Q: How does a small protein grip a surface of loops and strands where backbone groups, rings and charged side chains lie close together? The target here is a beta/gamma crystallin 'Greek key' domain-containing protein from Otomorpha, possibly just one domain of it.

Target sequence: MASNPVNKIFVYEHPDFQGVSREFTEYCPDLRDVSFNDCISSVKVIGQPWVLYEHPHCQGAQFYFEEGECRSVVWHDAISSLEQVKEDLTNPQITLYENQNYGGRSITLNCETNLCFGSFNDMISSCRVDRGAWVLYEHPNRGGRSILVRAGRKFPSIGWIDNQVSWSISDFIFP

Starting minibinder: MARESVANVNGEQYTKIITEEHEKEIEEAWKDPEFRKEFKEWARENGLEDVVDDFDENPLSFALPKVLFLELKKAQ

The predicted pose of the binder on its target:
Amino acid sequence: MASNPVNKIFVYEHPDFQGVSREFTEYCPDLRDVSFNDCISSVKVIGQPWVLYEHPHCQGAQFYFEEGECRSVVWHDAISSLEQVKEDLTNPQITLYENQNYGGRSITLNCETNLCFGSFNDMISSCRVDRGAWVLYEHPNRGGRSILVRAGRKFPSIGWIDNQVSWSISDFIFP
Amino acid sequence: MARESVANVNGEQYTKIITEEHEKEIEEAWKDPEFRKEFKEWARENGLEDVVDDFDENPLSFALPKVLFLELKKAQ
């Protein structure tokens, strides 16, 4: 078996990868435990994406970073927890539901899909990720608000996405 | 200001836009010591025990769990 890619995030106190830094390879439920809460101003991601959260234990506003570098993150003062996306991203599948709690009509997708003109436009209220991870966007062409969803978790309520799901992303779409 | 938020409760992730109406409702409810006590009890029973001590940082901290609890009380 080939060794798994190492998924890492490096976080830096200042923009441009300056100042105090810290490496994470595992879930950090509370950045206060490592004295890095509200300190993150730039990041480097190796491997699969990481998800950063406003509050400890994955609560509050959600932000995600794909592999690469971000020299400046203005919102960084709000970040208190982070976790990696560990799911296999090579064969994604998601089921979208019309109503909350997986009710109503559903549609199953395996690739990036524009829902603007279909019967599910403005109707999606919950989802199950069967495989991989997906980013759901409010507008076509990765526009508007977005949220990362992934296998191994349940999404009984996606409150802001009632307009449309126009774009979806898995790791095969990393440039 | 309105902003998207997530709440991870017992292995389920809820997503909602926290509106000014939500914020006003939370701030009013948070004035009541009985509401704070009930919310904390609910939170401990629903997998949020590790963040209970952070709920009082300000009324709008952890807004989405507070909105979810308010919705449950209304539906009761």
């Amino acid at each position: 078996m080939a060794s798994n890619p190492v998924n890492k995030i490096f976080v830096y106190e200042h923009p441009d990868f300056q100042g105090v830094s810290r490496e994470f390879t595992e879930y950090c439920p509370d950045l206060r435990d490592v004295s890095f809460n509200d300190c993150i101003s730039s990041v480097k991601v190796i491997g699969q994406p990481w998800v950063l959260y406003e509050h400890p234990h994955c609560q509050g506003a959600q932000f995600y970073f794909e592999e690469g570098e971000c020299r400046s993150v203005v919102w960084h003062d709000a970040i208190s927890s982070l976790e990696q996306v560990k799911e296999d991203l090579t064969n994604p599948q998601i089921t979208l539901y019309e109503n909350q709690n997986y009710g109503g009509r559903s549609i199953t997708l395996n690739c990036e899909t524009n829902l603007c003109f279909g019967s599910f436009n403005d109707m999606i209220s919950s989802c199950r990720v069967d495989r991989g991870a997906w980013v759901l966007y409010e507008h076509p062409n990765r526009g508007g608000r977005s949220i990362l969803v992934r296998a191994g978790r349940k999404f009984p309520s996606i409150g802001w996405i009632d307009n449309q799901v126009s774009w979806s992303i898995s790791d095969f779409i990393f440039p | 200001m309105a902003r998207e938020s997530v709440a991870n409760v017992n292995g389920e992730q809820y997503t909602k836009i926290i509106t000014e109406e939500h914020e006003k409702e939370i701030e009013e409810a948070w004035k009541d010591p009985e509401f704070r006590k009930e919310f904390k009890e609910w939170a401990r029973e629903n997998g949020l025990e590790d963040v209970v001590d952070d709920f009082d940082e300000n009324p709008l901290s952890f807004a989405l769990p507070k909105v979810l609890f308010l919705e449950l009380k209304k539906a009761q």

A: It has to cover nonpolar surface while offering partners to the polar groups it takes out of water. In the starting design, binder strands 1 and 2 form backbone hydrogen bonds with target G60, K154 and S157, while helix 3 and a loop meet target H55, P56 and H57. All structures and outcomes here are computed predictions, with no laboratory measurement behind them. Each variant is made from, and compared with, the best design so far, called the template.

Q: What do Y14N and F62M do to the starting design?

A: Predicted binding is far weaker. In the template, binder Y14 rests on target P156, and F62 lies against target H55 and Q59. The variant has no reliable placement. Losing the aromatic surfaces may be why, but neither mutation can be singled out.

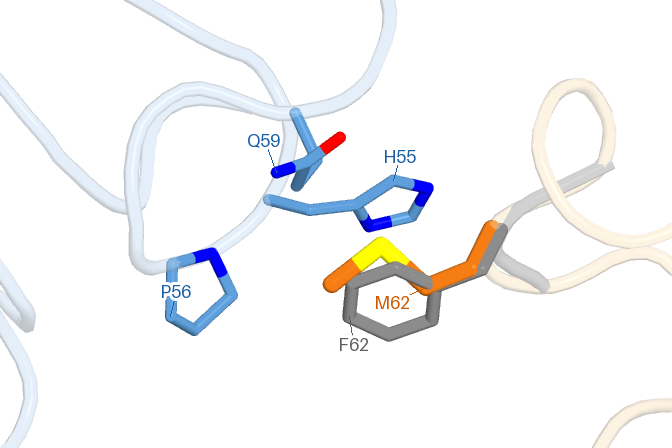
F62M laid onto the template's pose near target H55, P56 and Q59, with the old side chain gray, the new one orange and target residues blue. Only one of the repeated predictions is pictured each time, with dashes for its possible hydrogen bonds; the text follows the consensus of the predictions, so the two can differ.

Q: And S5Y, in strand 1?

A: It is predicted to bind much more weakly. Binder S5 only grazes target G60 and A61, and with tyrosine no convincing complex emerges. Perhaps there is no room for a ring so near the paired backbones.

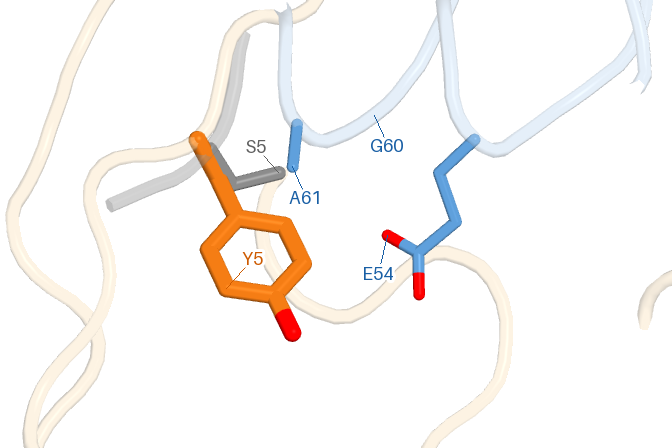
S5Y beside target E54, G60 and A61.

Q: What about V51L, in helix 3?

A: Predicted affinity is higher, and this becomes the template. Leucine meets target P56 and H57 just as valine does, but its longer reach may fit those rings better. A close approach between like charges, binder D54 and target D30, also disappears, though it returns in later models.

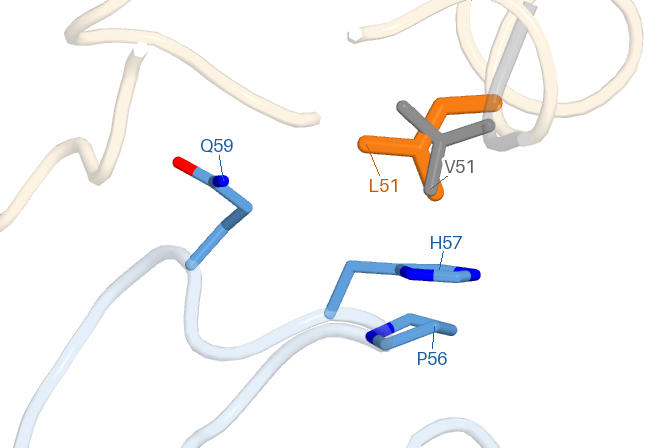
V51L with target P56, H57 and Q59.

Q: What happens on adding K16R and D50E?

A: Predicted binding is stronger, so both join L51 in the template. In strand 2, K16 hardly reaches target G159, whereas arginine lies against it and hydrogen bonds to target S157. Binder position 50 touches target H57 with either acid. The new hydrogen bond is a plausible cause, but the mutations arrive together and share the credit.

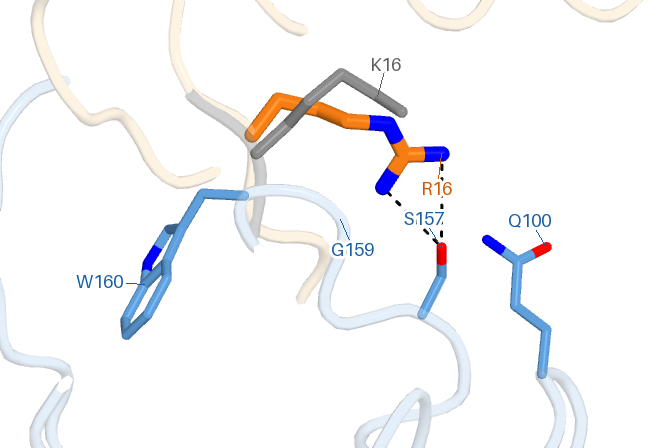
K16R among target Q100, S157, G159 and W160.

Q: How does R16N compare?

A: Predicted affinity is far lower. The variant cannot be placed with confidence. Asparagine can form hydrogen bonds, but is probably too short to reproduce arginine's contacts with target S157 and G159. The template keeps R16.

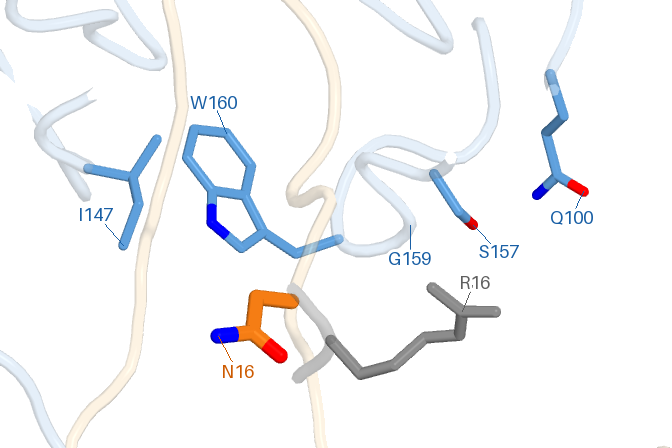
R16N laid onto the template's pose, near target S157, G159 and W160.

Q: What does E4R do in strand 1?

A: This variant is predicted to bind far more weakly. Binder E4 lies against target R145. Arginine keeps that contact, reaches target S146 and I147, and hydrogen bonds to the S146 backbone, so the added contacts do not explain the result. Putting a positive charge beside R145 may outweigh them.

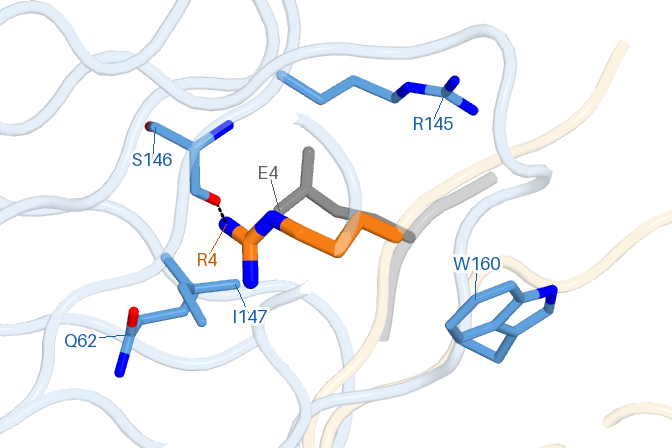
E4R with target R145, S146 and I147.

Q: And L51T?

A: Predicted binding is much weaker. Threonine still touches target H57 but loses P56, suggesting that a short, polar side chain covers this patch poorly. Farther away, binder G11 and Q13 lose hydrogen bonds to the backbone of target K154 and L148 respectively, and binder T15 leaves target W160.

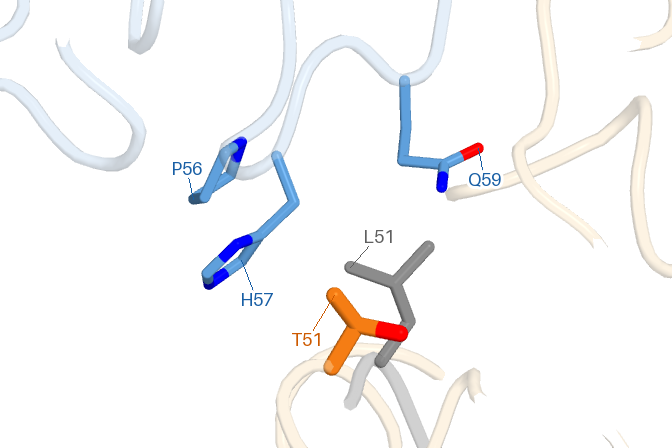
L51T beside target P56, H57 and Q59.

Q: What comes of V6I, in strand 1?

A: A large drop in predicted affinity. Binder V6 nestles among target Y53, Q62 and I147 while its backbone pairs with target G60. Isoleucine keeps the pairing but loses Y53, and binder Q13 loses its bond to target L148. The space seems so closely fitted that an extra carbon disturbs it.

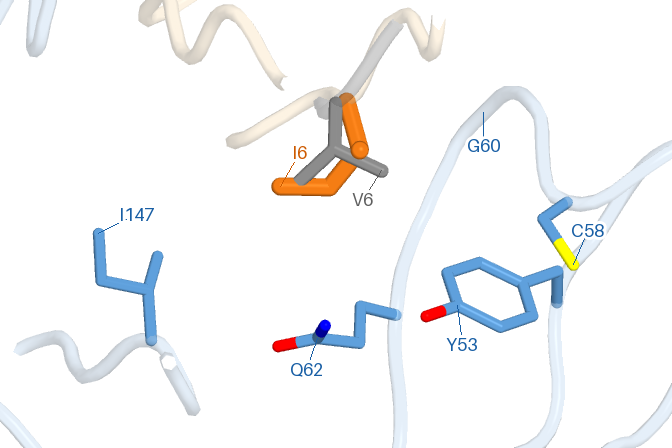
V6I among target Y53, G60, Q62 and I147.

Q: How do R16E and D54T fare together?

A: Predicted binding is far weaker, with no dependable bound arrangement. The pair removes both the arginine that bonds to target S157 and the helix 3 aspartate that forms a salt bridge with target R32. Either loss could matter, and any relief of repulsion from target D30 apparently fails to compensate.

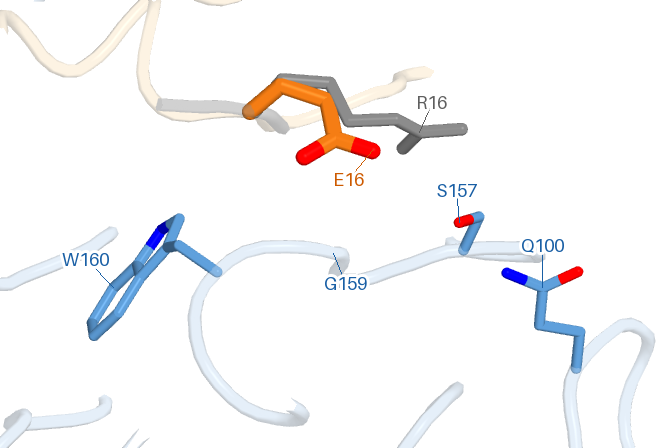
R16E near target Q100, S157, G159 and W160.

Q: What about V6S with I17R?

A: The pair is predicted to bind much more weakly, and its position on the target is uncertain. In the template, V6 contacts target Y53 and I147, and I17 in strand 2 contacts target R145 and W160. Serine offers less nonpolar surface, and arginine may be repelled by R145, but their effects cannot be separated.

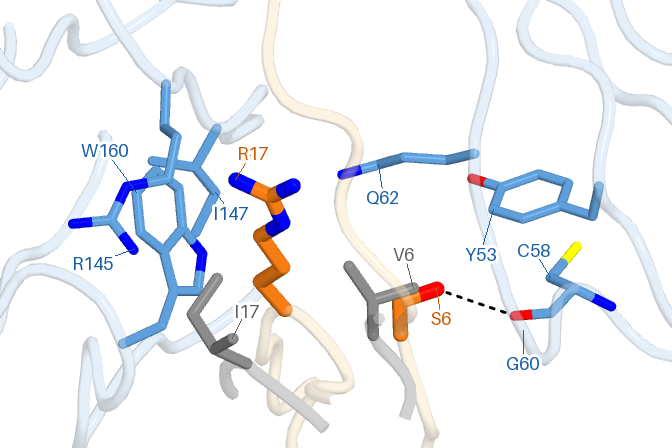
V6S and I17R with target Y53, Q62, R145, I147 and W160.

Q: And E4T with N8D, both in strand 1?

A: Predicted affinity is much lower. Threonine only skims the area around target R145. Binder N8 hydrogen bonds to target R153 and the backbone of target C58, while aspartate keeps only its own backbone's bond to target Q59. Unlike asparagine, its side chain cannot donate a hydrogen bond, which may contribute. Binder G11 and Q13 also lose their bonds to target K154 and L148 respectively.

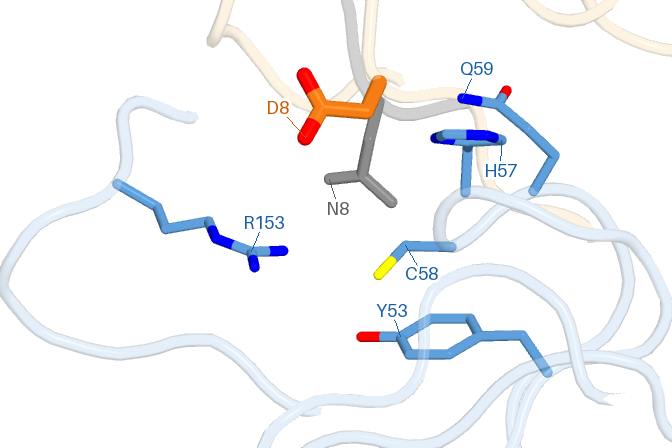
N8D beside target C58, Q59 and R153.

Q: What is the result of E12F and F62Y?

A: Predicted binding is weaker. In strand 2, F12 keeps glutamate's contact with target P156 and adds K154. In the binder loop, Y62 stays against target H55 and P56, but loses Q59 and the backbone hydrogen bond to H55. Binder T15 also parts from target I147. These losses seem to outweigh the gain, though neither mutation is tested alone.

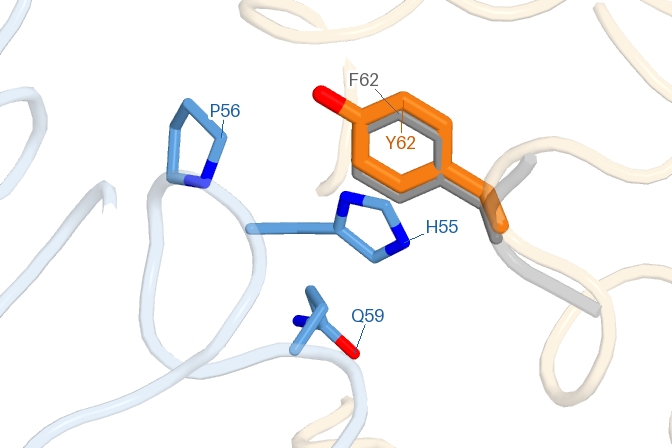
F62Y with target H55, P56 and Q59.

Q: How about E50H and L51A, in helix 3?

A: Predicted affinity is far lower. Histidine still meets target H57, but alanine has no consistent contact where leucine covers target P56 and H57, and binder F62 also loses P56. This echoes L51T and suggests that position 51 needs reach, although E50H may contribute too.

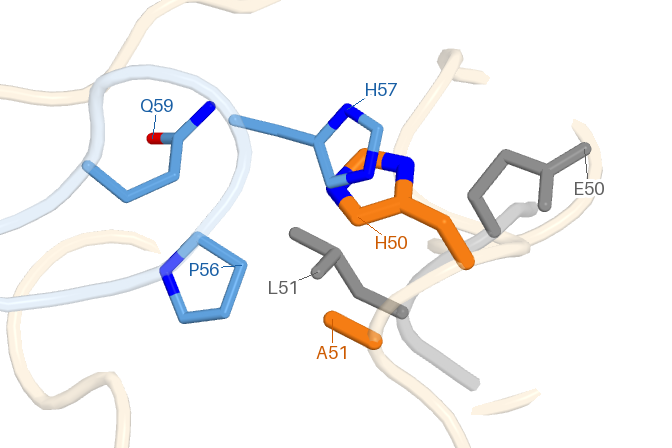
L51A and E50H near target P56, H57 and Q59.

Q: What does G11Y do, in the loop between the strands?

A: The variant is predicted to bind far more weakly, and no trustworthy pose results. Binder G11 makes a backbone hydrogen bond with target K154. Glycine allows backbone angles that other residues resist, so tyrosine may distort the turn or simply crowd it.

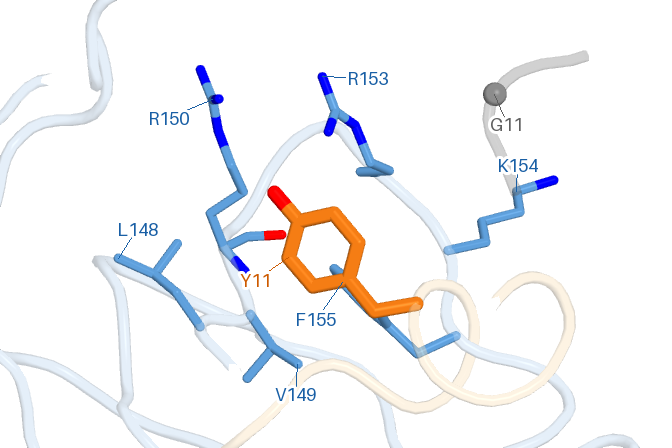
G11Y laid onto the template's pose, near target R153, K154 and F155.

Q: And E4S with T15V?

A: Predicted binding is much weaker, leaving the binder without a clear placement. In the template, E4 touches target R145, while T15 sits against target I147 and W160 and pairs its backbone with S157 and G159. Valine has nearly threonine's shape, so the missing hydroxyl or the lost acid at position 4 could be responsible. The contacts do not settle it.

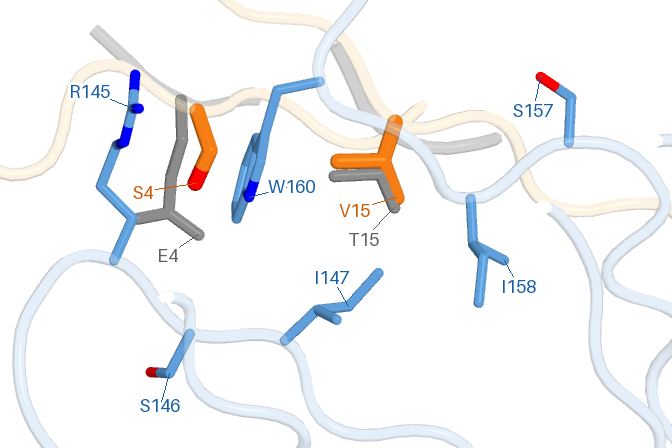
T15V and E4S with target R145, I147, S157 and W160.

Q: What follows from V6Y and T15N?

A: Much lower predicted affinity. Binder Y6 gains target C58 but loses I147. Binder N15 trades packing against target W160 for a hydrogen bond to it, and loses the backbone link to target S157. Binder N8, G11 and Q13 also lose hydrogen bonds to the target backbone, as though the new side chains push the strands out of position.

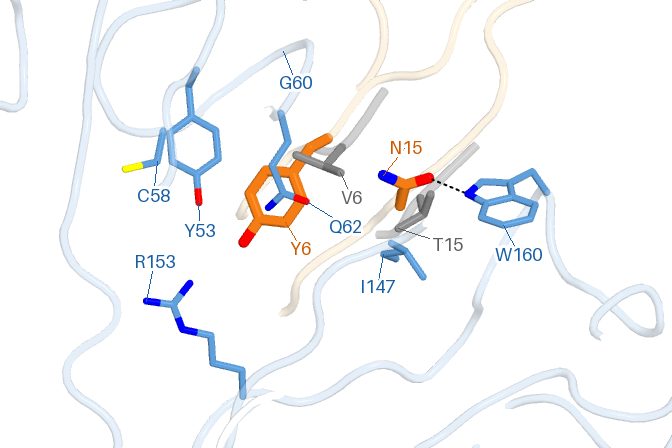
V6Y and T15N among target Y53, C58, Q62, I147 and W160.

Q: What about N8L and Q13M?

A: Predicted affinity is about the same, and the template stays. The side-chain hydrogen bonds from binder N8 and Q13 to target C58, L148 and R153 go, but leucine lies against target C58 and R153, and methionine against target Y53 and F155. Both positions keep their own backbone bonds, although binder G11 loses its bond to target K154 and binder T15 leaves W160. Nonpolar contact plausibly makes up for the polar network.

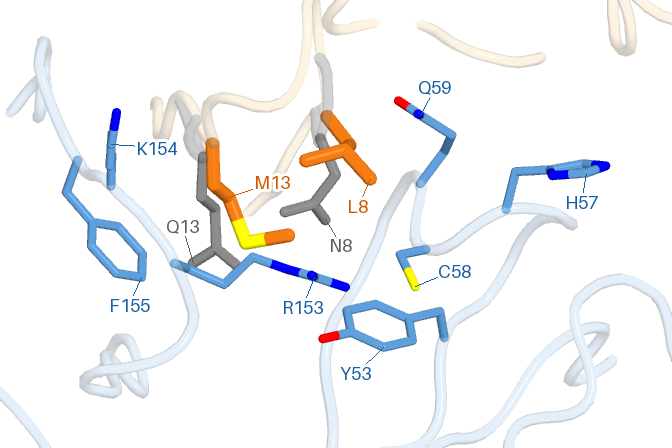
Q13M and N8L with target Y53, C58, R153 and F155.

Q: And V6E with L51I?

A: This pair is predicted to bind far more weakly, with no well-defined complex. Glutamate would bring a charge into valine's place by target Y53 and I147, which is probably costly. Isoleucine may also fit target P56 and H57 less well than leucine, but its share is unknown.

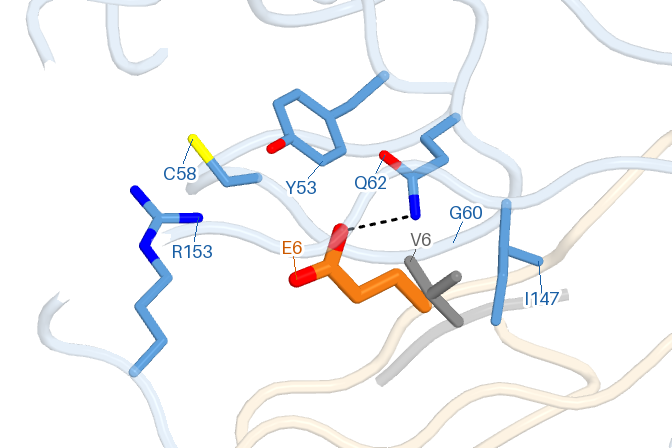
V6E among target Y53, G60, Q62 and I147.

Q: Which design comes out best overall?

A: The template carrying K16R, D50E and V51L. It is predicted to bind far more tightly than the starting design, and its interface is modelled with confidence.

Its sequence: MARESVANVNGEQYTRIITEEHEKEIEEAWKDPEFRKEFKEWARENGLEELVDDFDENPLSFALPKVLFLELKKAQ

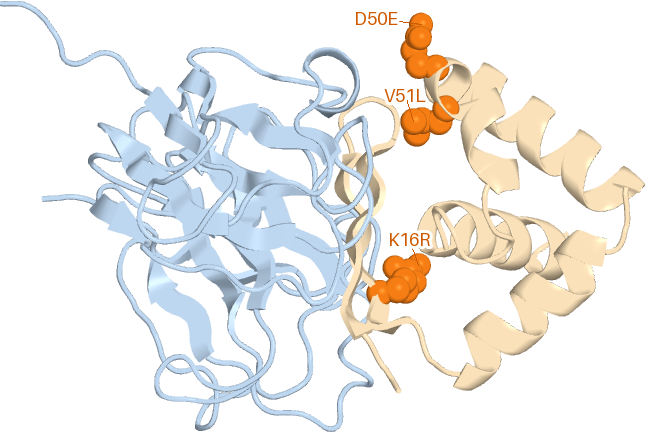
The whole final complex, with the target pale blue, the binder pale orange and the side chains changed by K16R, D50E and V51L as orange spheres.

Q: So what does this target want from a binder?

A: The predictions favor a pair of strands and their connecting loop, with backbone bonds to target G60, K154, S157 and G159. Along them, they favor valine at binder position 6 against target Y53 and I147, glycine at 11, arginine at 16 reaching target S157, and glutamate at 4 beside target R145. Binder T15 and I17 cover target W160, though neither is tested alone. Binder positions 8 and 13 accept either the amide pair or leucine with methionine.

At target H55, P56 and H57, the predictions favor leucine at binder position 51, accompanied by E50 and F62, with binder D54 paired to target R32. Only the leucine's contribution is isolated there.

They disfavor tyrosine at binder positions 5 and 11, arginine at 4, shorter side chains at 16 and 51, and even the small step to isoleucine at 6. Added contacts alone do not raise predicted affinity, and the safer side chain appears to be one that fits its space while leaving the backbone pairing undisturbed.